# Substitutions in a nanobody against the ribonuclease P protein component from Cytophagia

Target sequence: MNYRLPKSERLHADKLIKELFNEGSSFFLYPFKVQFIVKKDQGSGTSEVLFSVSKKKIKKAVGRNFVKRRMREAYRLNKGLIPSTAPAMCIGLIYVSSDLMEFSEIETKIIMALKKLASIVSEN

Starting nanobody, numbered sequentially along the chain: EVQLVESGGGLVQPGGSLRLSCTASGMIRGIIRMGWYRQAPGNQRELAATINSDGSINYADSVKGRFTISRDKNTVYLQMNSLKPEDTAVYYCHLKAEMRGGVSLSYWGQGTQVTVSS

Predicted structure:
Amino acid sequence: MNYRLPKSERLHADKLIKELFNEGSSFFLYPFKVQFIVKKDQGSGTSEVLFSVSKKKIKKAVGRNFVKRRMREAYRLNKGLIPSTAPAMCIGLIYVSSDLMEFSEIETKIIMALKKLASIVSEN
Amino acid sequence: EVQLVESGGGLVQPGGSLRLSCTASGMIRGIIRMGWYRQAPGNQRELAATINSDGSINYADSVKGRFTISRDKNTVYLQMNSLKPEDTAVYYCHLKAEMRGGVSLSYWGQGTQVTVSS
């Protein structure tokens, strides 16, 4: 299994980020808001992910960084839940809780979010 | 399965008019927003007009006063008057739909070509 999260899997392009938040699909699974789009190139290319923590909910940068690191870690370990046969996507994982959740709870919710995402995209 | 079917594109002279329509078919619990985006060759896809479920409307500055968006149930229309060569683009219908379980899905049409030839 590949647990790396290299730069090529991180969403950087401003155009794609704007599209993701303005025109993307979404669902809510507390503590996450999940935004996603399916990339133009079917079955090729690399999925890209953006991690965000609500500044309104967690005001201190240290707290936001701790949550973001846990989210990144949980995603890195569990991204394989999306089958390799699924189309490449742009994914935004937005943490919207004011709680600094423990890693095990964040990982449980990330697993649930990834399974739901995989289910939605396989039905389309 | 939700599908968007666009129609109404074509070739028109400057100053002419076209009316685009787009019908969403399939199981949709609710419409959050429908609208039209356009993409000229070599350019990014950009908003032309959107209409929200509450009836509020947004227009790009470049089309304001010339284009009129309206919606009747699952069909959105774009009346394009006083067309200019700069309006030449592929026009894409966009739907943001409410689904079961708090899921919001975004759909795009295949696009319809509008060409304004001087």

All structures and binding effects were computed predictions, and none was measured experimentally.

## Ser104 to Arg and Tyr107 to Leu

With Ser104 to Arg and Tyr107 to Leu in CDR3, the first mutant came out behind the starting nanobody in predicted binding. Ser104 had formed a backbone-to-backbone hydrogen bond with target Ser26, whereas Arg104 paired with target Phe28 in a different pose. Tyr107 had grazed target Asn124, and Leu107 instead grazed target Ser25 and Phe36. Neither substitution was isolated, and the starting nanobody remained the parent sequence, the best design so far.

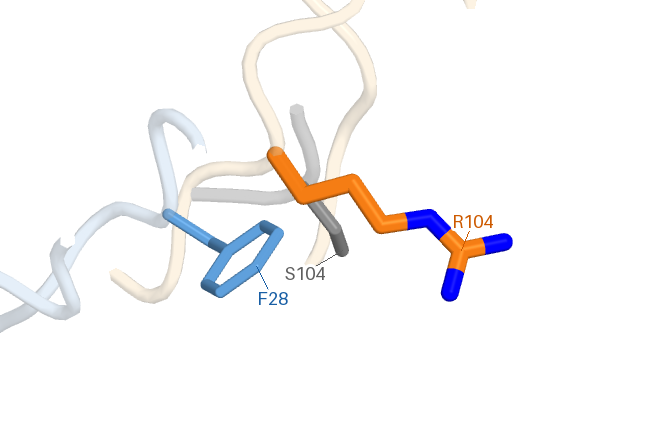
Ser104 to Arg near target Phe28, with the old binder laid onto the new pose, the old side chain gray, the new one orange and the target blue. Each close-up shows one of several predicted models, with close polar atoms joined by dashes; a bond that most other predictions lack is treated as absent in the text.

## Leu105 to Phe

Leu105 to Phe made predicted binding much worse. In CDR3, Leu105 had lightly touched target Ser25, Phe36, Ile120 and Asn124, but the mutant could not be placed reliably on the target. A rigid aromatic ring may have been too bulky for this partly hydrophobic patch.

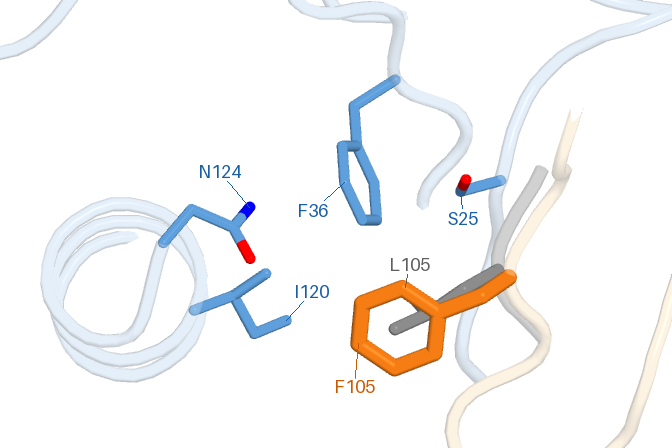
Leu105 to Phe, with target Ser25, Phe36, Ile120 and Asn124.

## Leu105 to Met and Ser106 to Gly

Together, Leu105 to Met and Ser106 to Gly raised the predicted affinity. Met105 settled against target Ser25, Phe36 and Ile120, which leucine had only brushed. Gly106 kept the backbone hydrogen bond to target Ser25 but gave up the serine's bond to the target Glu23 backbone and its packing against target Gly24. Nanobody Val103 also lost its packing with target Phe27.

Flexible, unbranched methionine plausibly fitted the patch better than leucine or phenylalanine, and glycine may have eased the loop's approach, although their contributions could not be separated. This mutant became the parent sequence.

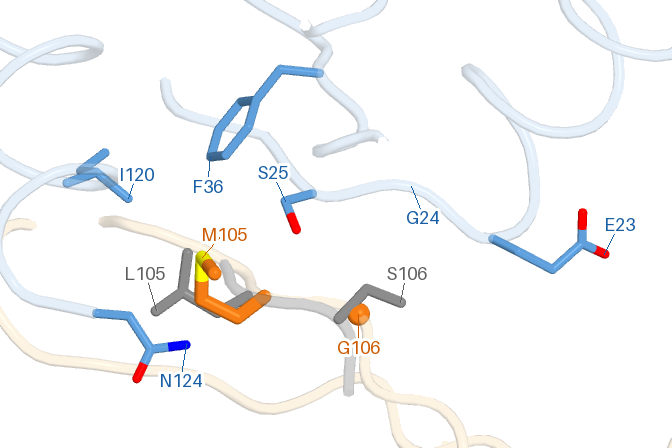
Leu105 to Met and Ser106 to Gly, with target Glu23, Gly24, Ser25, Phe36 and Ile120.

## Gly106 to Gln

Gly106 to Gln left the nanobody a far weaker binder in the prediction. Where glycine had hydrogen-bonded to target Ser25 through its backbone, glutamine yielded no dependable pose. There may have been little room for a long side chain so close to the target's main chain.

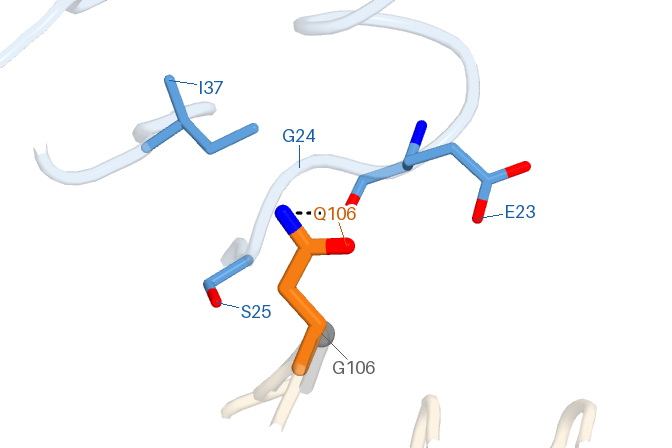
Gly106 to Gln, with target Glu23, Gly24 and Ser25.

## Ser104 to Glu

When Ser104 to Glu was modelled, it came out ahead of the parent sequence. Both residues made the same main-chain hydrogen bond with Ser26, on a target strand, so the contacts did not explain the gain. The target is rich in lysine and arginine, and a negative charge may have helped at longer range. Glu104 joined Met105 and Gly106 in the parent sequence.

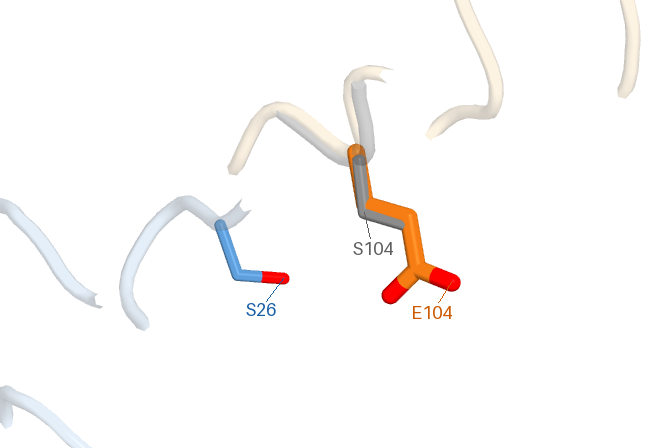
Ser104 to Glu, with target Ser26.

## Lys96 to Ser and Gly102 to Asn

For the CDR3 pair Lys96 to Ser and Gly102 to Asn, computed binding worsened sharply. In the parent sequence, Lys96 hydrogen-bonded to the backbone of target Gly24, and Gly102 lay lightly against target Ser26 and Phe27. No trustworthy pose emerged for the mutant. Serine was probably too short to replace lysine, but the loss of glycine's flexibility could also have contributed.

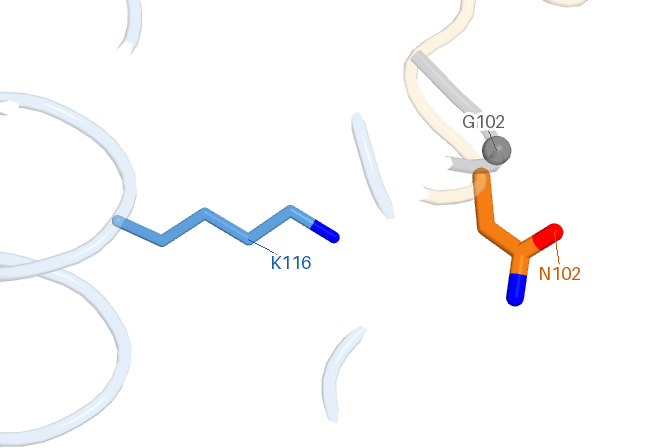
Gly102 to Asn, with target Lys116.

## Gly101 to Leu and Gly106 to Thr

Combining Gly101 to Leu with Gly106 to Thr lowered the predicted affinity. Leu101, in CDR3, preserved the backbone hydrogen bond to target Lys116. Thr106 kept the bond to target Ser25, added bonds to the backbone of target Glu23 and Gly24, and packed against Glu23. However, nanobody His94 lost its bond and packing with Glu23, and nanobody Lys96 its bond to Gly24. Threonine seemed to compete with its neighbours for the same partners, though its effect was not isolated.

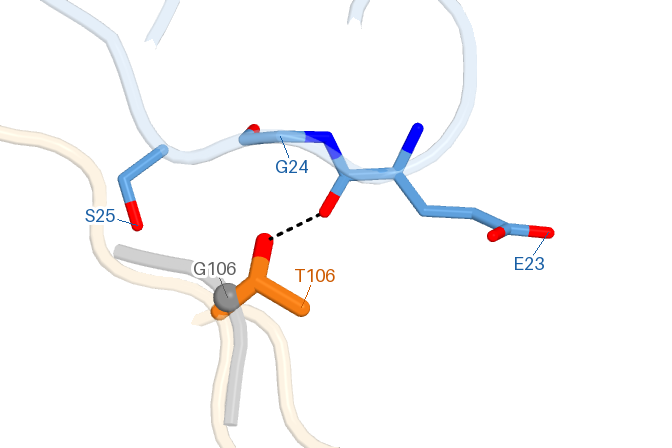
Gly106 to Thr, with target Glu23, Gly24 and Ser25.

## Arg33 to Phe and Gly102 to Leu

Arg33 to Phe with Gly102 to Leu produced a much weaker predicted binder, for which no reliable pose was found. Arg33, in CDR1, had hydrogen-bonded to the backbone of Asn22 in a target helix, which a phenylalanine side chain cannot do. Leucine also added bulk where Gly102 had skimmed target Ser26 and Phe27, so either substitution could have been responsible.

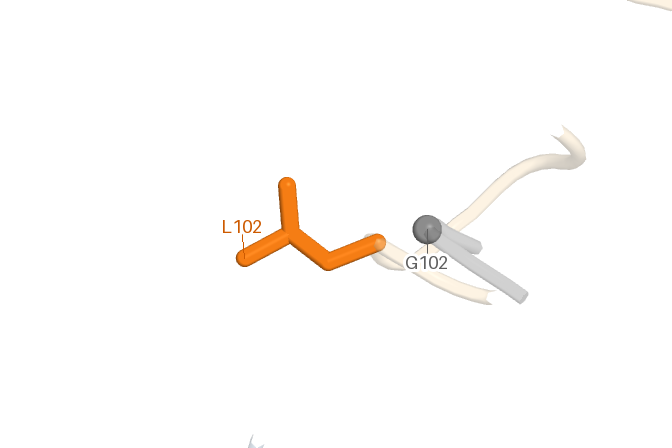
Gly102 to Leu, with no target residue close enough to be drawn.

## Gly106 to Tyr

Modelled alone, Gly106 to Tyr fell far behind the parent sequence. Tyrosine retained the backbone bond to target Ser25 and rested against target Glu23 and Gly24. Meanwhile, nanobody Arg33 lost its bond to target Asn22, and nanobody His94 its bond and packing with Glu23. The ring apparently gained its contacts by displacing more valuable ones.

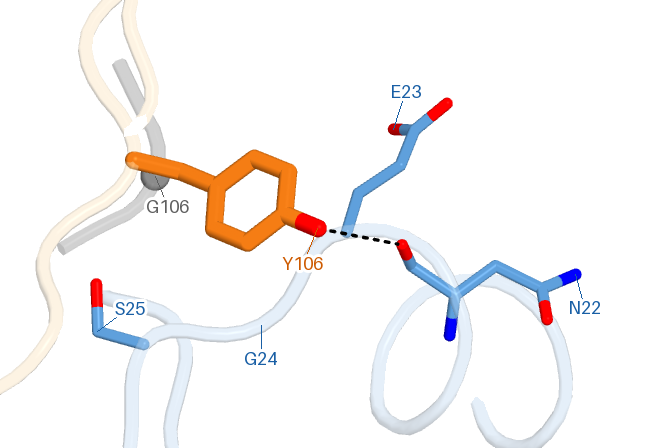
Gly106 to Tyr, with target Asn22, Glu23, Gly24 and Ser25.

## Gly101 to Ala and Glu104 to Lys

With Gly101 to Ala and Glu104 to Lys, predicted binding deteriorated greatly. Ala101 lacked glycine's bond to target Lys116 and made no persistent contact, while Lys104 kept the main-chain pairing with target Ser26. A new salt bridge between nanobody Arg100 and target Glu123 did not compensate. The result was consistent with a penalty for positive charge at 104, but the lost bond at 101 was an equally possible cause.

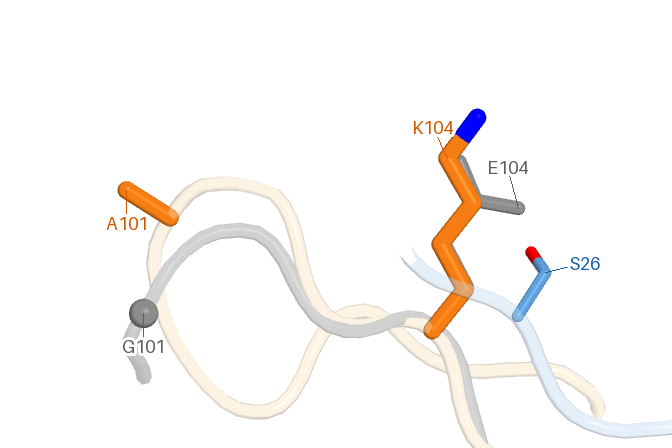
Glu104 to Lys and Gly101 to Ala, with target Ser26.

## Arg100 to Glu and Gly106 to Ser

Arg100 to Glu and Gly106 to Ser jointly reduced the computed affinity. Neither arginine nor glutamate at CDR3 position 100 engaged the target consistently. The restored serine kept the bond to target Ser25, bonded again to the target Glu23 backbone and packed against target Gly24. Nanobody His94 lost its own bond to that backbone, and nanobody Met105 its packing with target Ile120. Even a small side chain at 106 may thus have disturbed its neighbours, although the charge reversal at 100 could also have mattered.

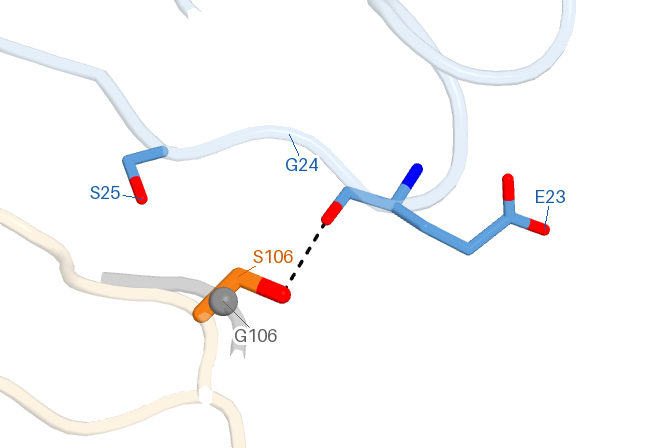
Gly106 to Ser, with target Glu23, Gly24 and Ser25.

## Ile32 to Leu

Ile32 to Leu left the nanobody about as good a binder in the prediction. Neither residue at this CDR1 position made lasting contact with the target, which probably explained the tolerance. Nanobody Lys96 gained packing against target Glu23 without evident benefit, and the parent sequence kept Ile32.

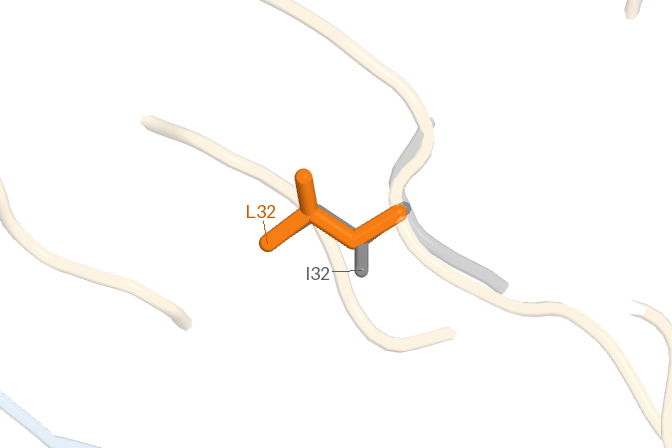
Ile32 to Leu, with no target residue close enough to be drawn.

## Lys96 to Leu and Gly106 to Asn

The mutant carrying Lys96 to Leu and Gly106 to Asn came out far behind the parent sequence in predicted binding. Leucine could not reproduce lysine's hydrogen bond to target Gly24 and made no stable contact. Asn106 kept the bond to target Ser25, bonded to the backbone of target Glu23 and Gly24, and packed against Glu23.

In the nanobody framework, Arg45 gained a salt bridge to Glu23, but Tyr37 lost its bond and packing there. Nanobody Arg33 also released target Asn22. The rearranged polar network appeared a poor exchange, whichever substitution drove it.

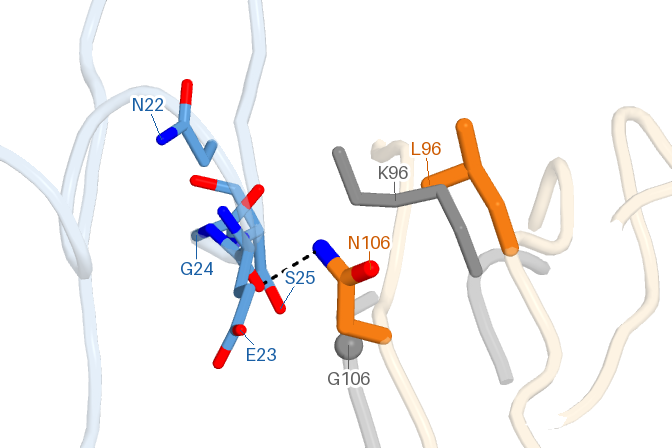
Gly106 to Asn and Lys96 to Leu, with target Asn22, Glu23, Gly24 and Ser25.

## Gly101 to Val and Gly102 to Glu

Under Gly101 to Val and Gly102 to Glu, modelled binding worsened severely. Val101 lost the bond to target Lys116. Glu102 packed against target Phe28 and paired with its backbone, replacing glycine's light contact with target Ser26 and Phe27, while nanobody Val103 came away from target Ile120. Replacing both glycines probably reshaped this part of CDR3 and drew it off the target helix bearing Lys116 and Ile120.

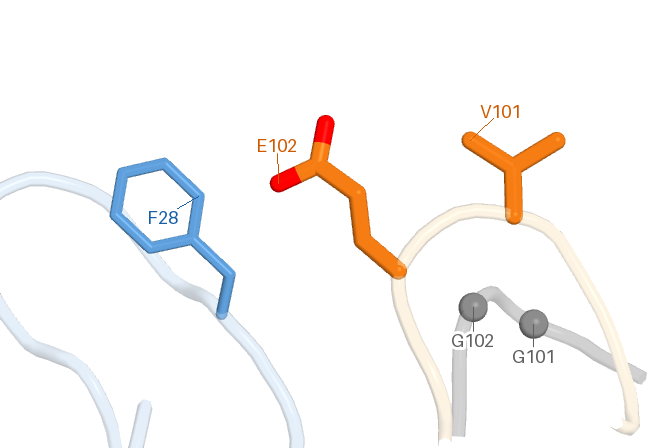
Gly102 to Glu and Gly101 to Val, with target Phe28.

## Arg33 to Asn and Gly106 to Arg

Arg33 to Asn with Gly106 to Arg greatly lowered the predicted affinity. The shorter Asn33 no longer reached target Asn22. Arg106 bonded to the backbone of target Asn22 and Gly24, lay against target Glu23 and Gly24, and kept the bond to target Ser25. Yet nanobody Tyr37 lost its bond and packing with Glu23, and nanobody His94 its bond to that residue's backbone. Crowding from position 106 was again plausible, but could not be distinguished from the loss of Arg33.

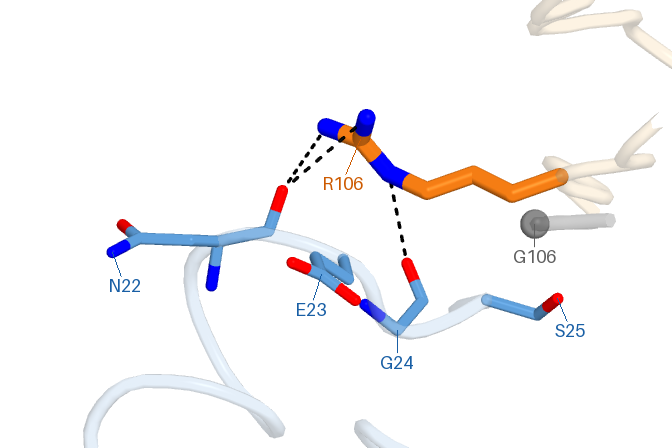
Gly106 to Arg, with target Asn22, Glu23, Gly24 and Ser25.

## Lys96 to Arg

Lys96 to Arg made the nanobody a much weaker predicted binder. Arginine preserved the positive charge and the bond to the target Gly24 backbone, and added a hydrogen bond to target Ser26. These contacts did not account for the decline, although the broader guanidinium group may have been harder to accommodate.

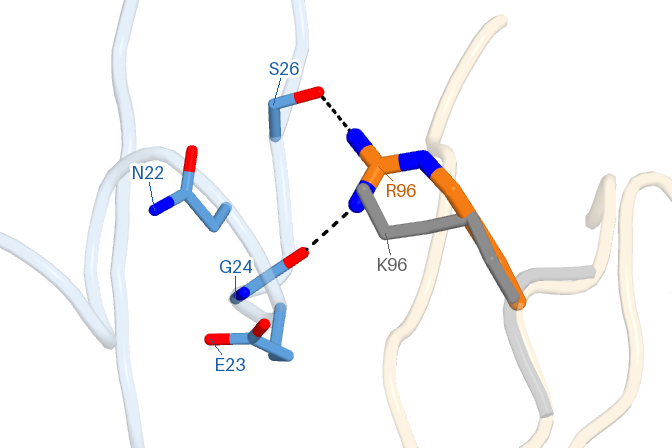
Lys96 to Arg, with target Asn22, Glu23, Gly24 and Ser26.

## Arg33 to Lys

When Arg33 to Lys was modelled, it came out roughly level with the parent sequence. Lysine made the same hydrogen bond to the target Asn22 backbone, suggesting that either long, positively charged donor could serve. Arg33 was retained.

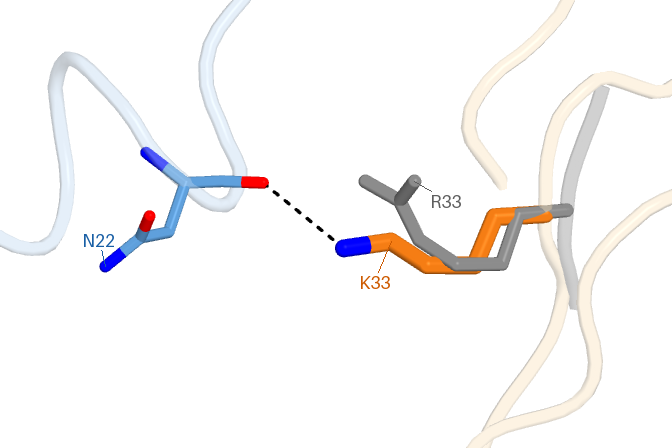
Arg33 to Lys, with target Asn22.

## The final design and the target's preferences

The best design carried Ser104 to Glu, Leu105 to Met and Ser106 to Gly. It was predicted to bind far better than the starting nanobody, and its interface was modelled with confidence.

Final sequence: EVQLVESGGGLVQPGGSLRLSCTASGMIRGIIRMGWYRQAPGNQRELAATINSDGSINYADSVKGRFTISRDKNTVYLQMNSLKPEDTAVYYCHLKAEMRGGVEMGYWGQGTQVTVSS

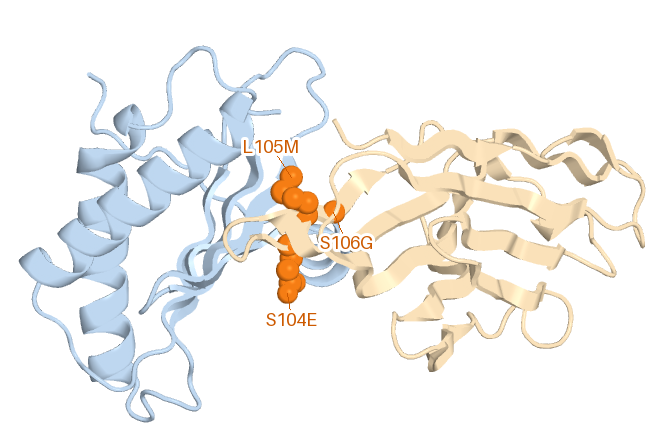
The whole final complex, with the target pale blue, the nanobody pale orange and the side chains that differ from the start as orange spheres.

The predictions favored an intact polar network around target residues 22 to 24. On the nanobody, this meant arginine or lysine at 33 for Asn22, lysine specifically at 96 for Gly24, and Tyr37, His94 and Trp108 around Glu23. Nanobody Gln44 also packed against target Lys15, but positions 37, 44, 94 and 108 were never varied.

Along CDR3, the favored residues were glutamate at 104, paired through its backbone with target Ser26, and flexible, hydrophobic methionine at 105, against target Ser25, Phe36 and Ile120. Glycine was preferred at 106, bonded to target Ser25. Gly101 and Val103 held target Lys116 and Ile120, and the glycines at 101 and 102 seemed best kept, though they were changed only in double mutants.

The predictions disfavored phenylalanine at 105, arginine at 96, side chains at 106 and, less certainly, positive charge at 104. Added contacts were no guarantee of better predicted binding, particularly when they displaced existing ones around target Glu23.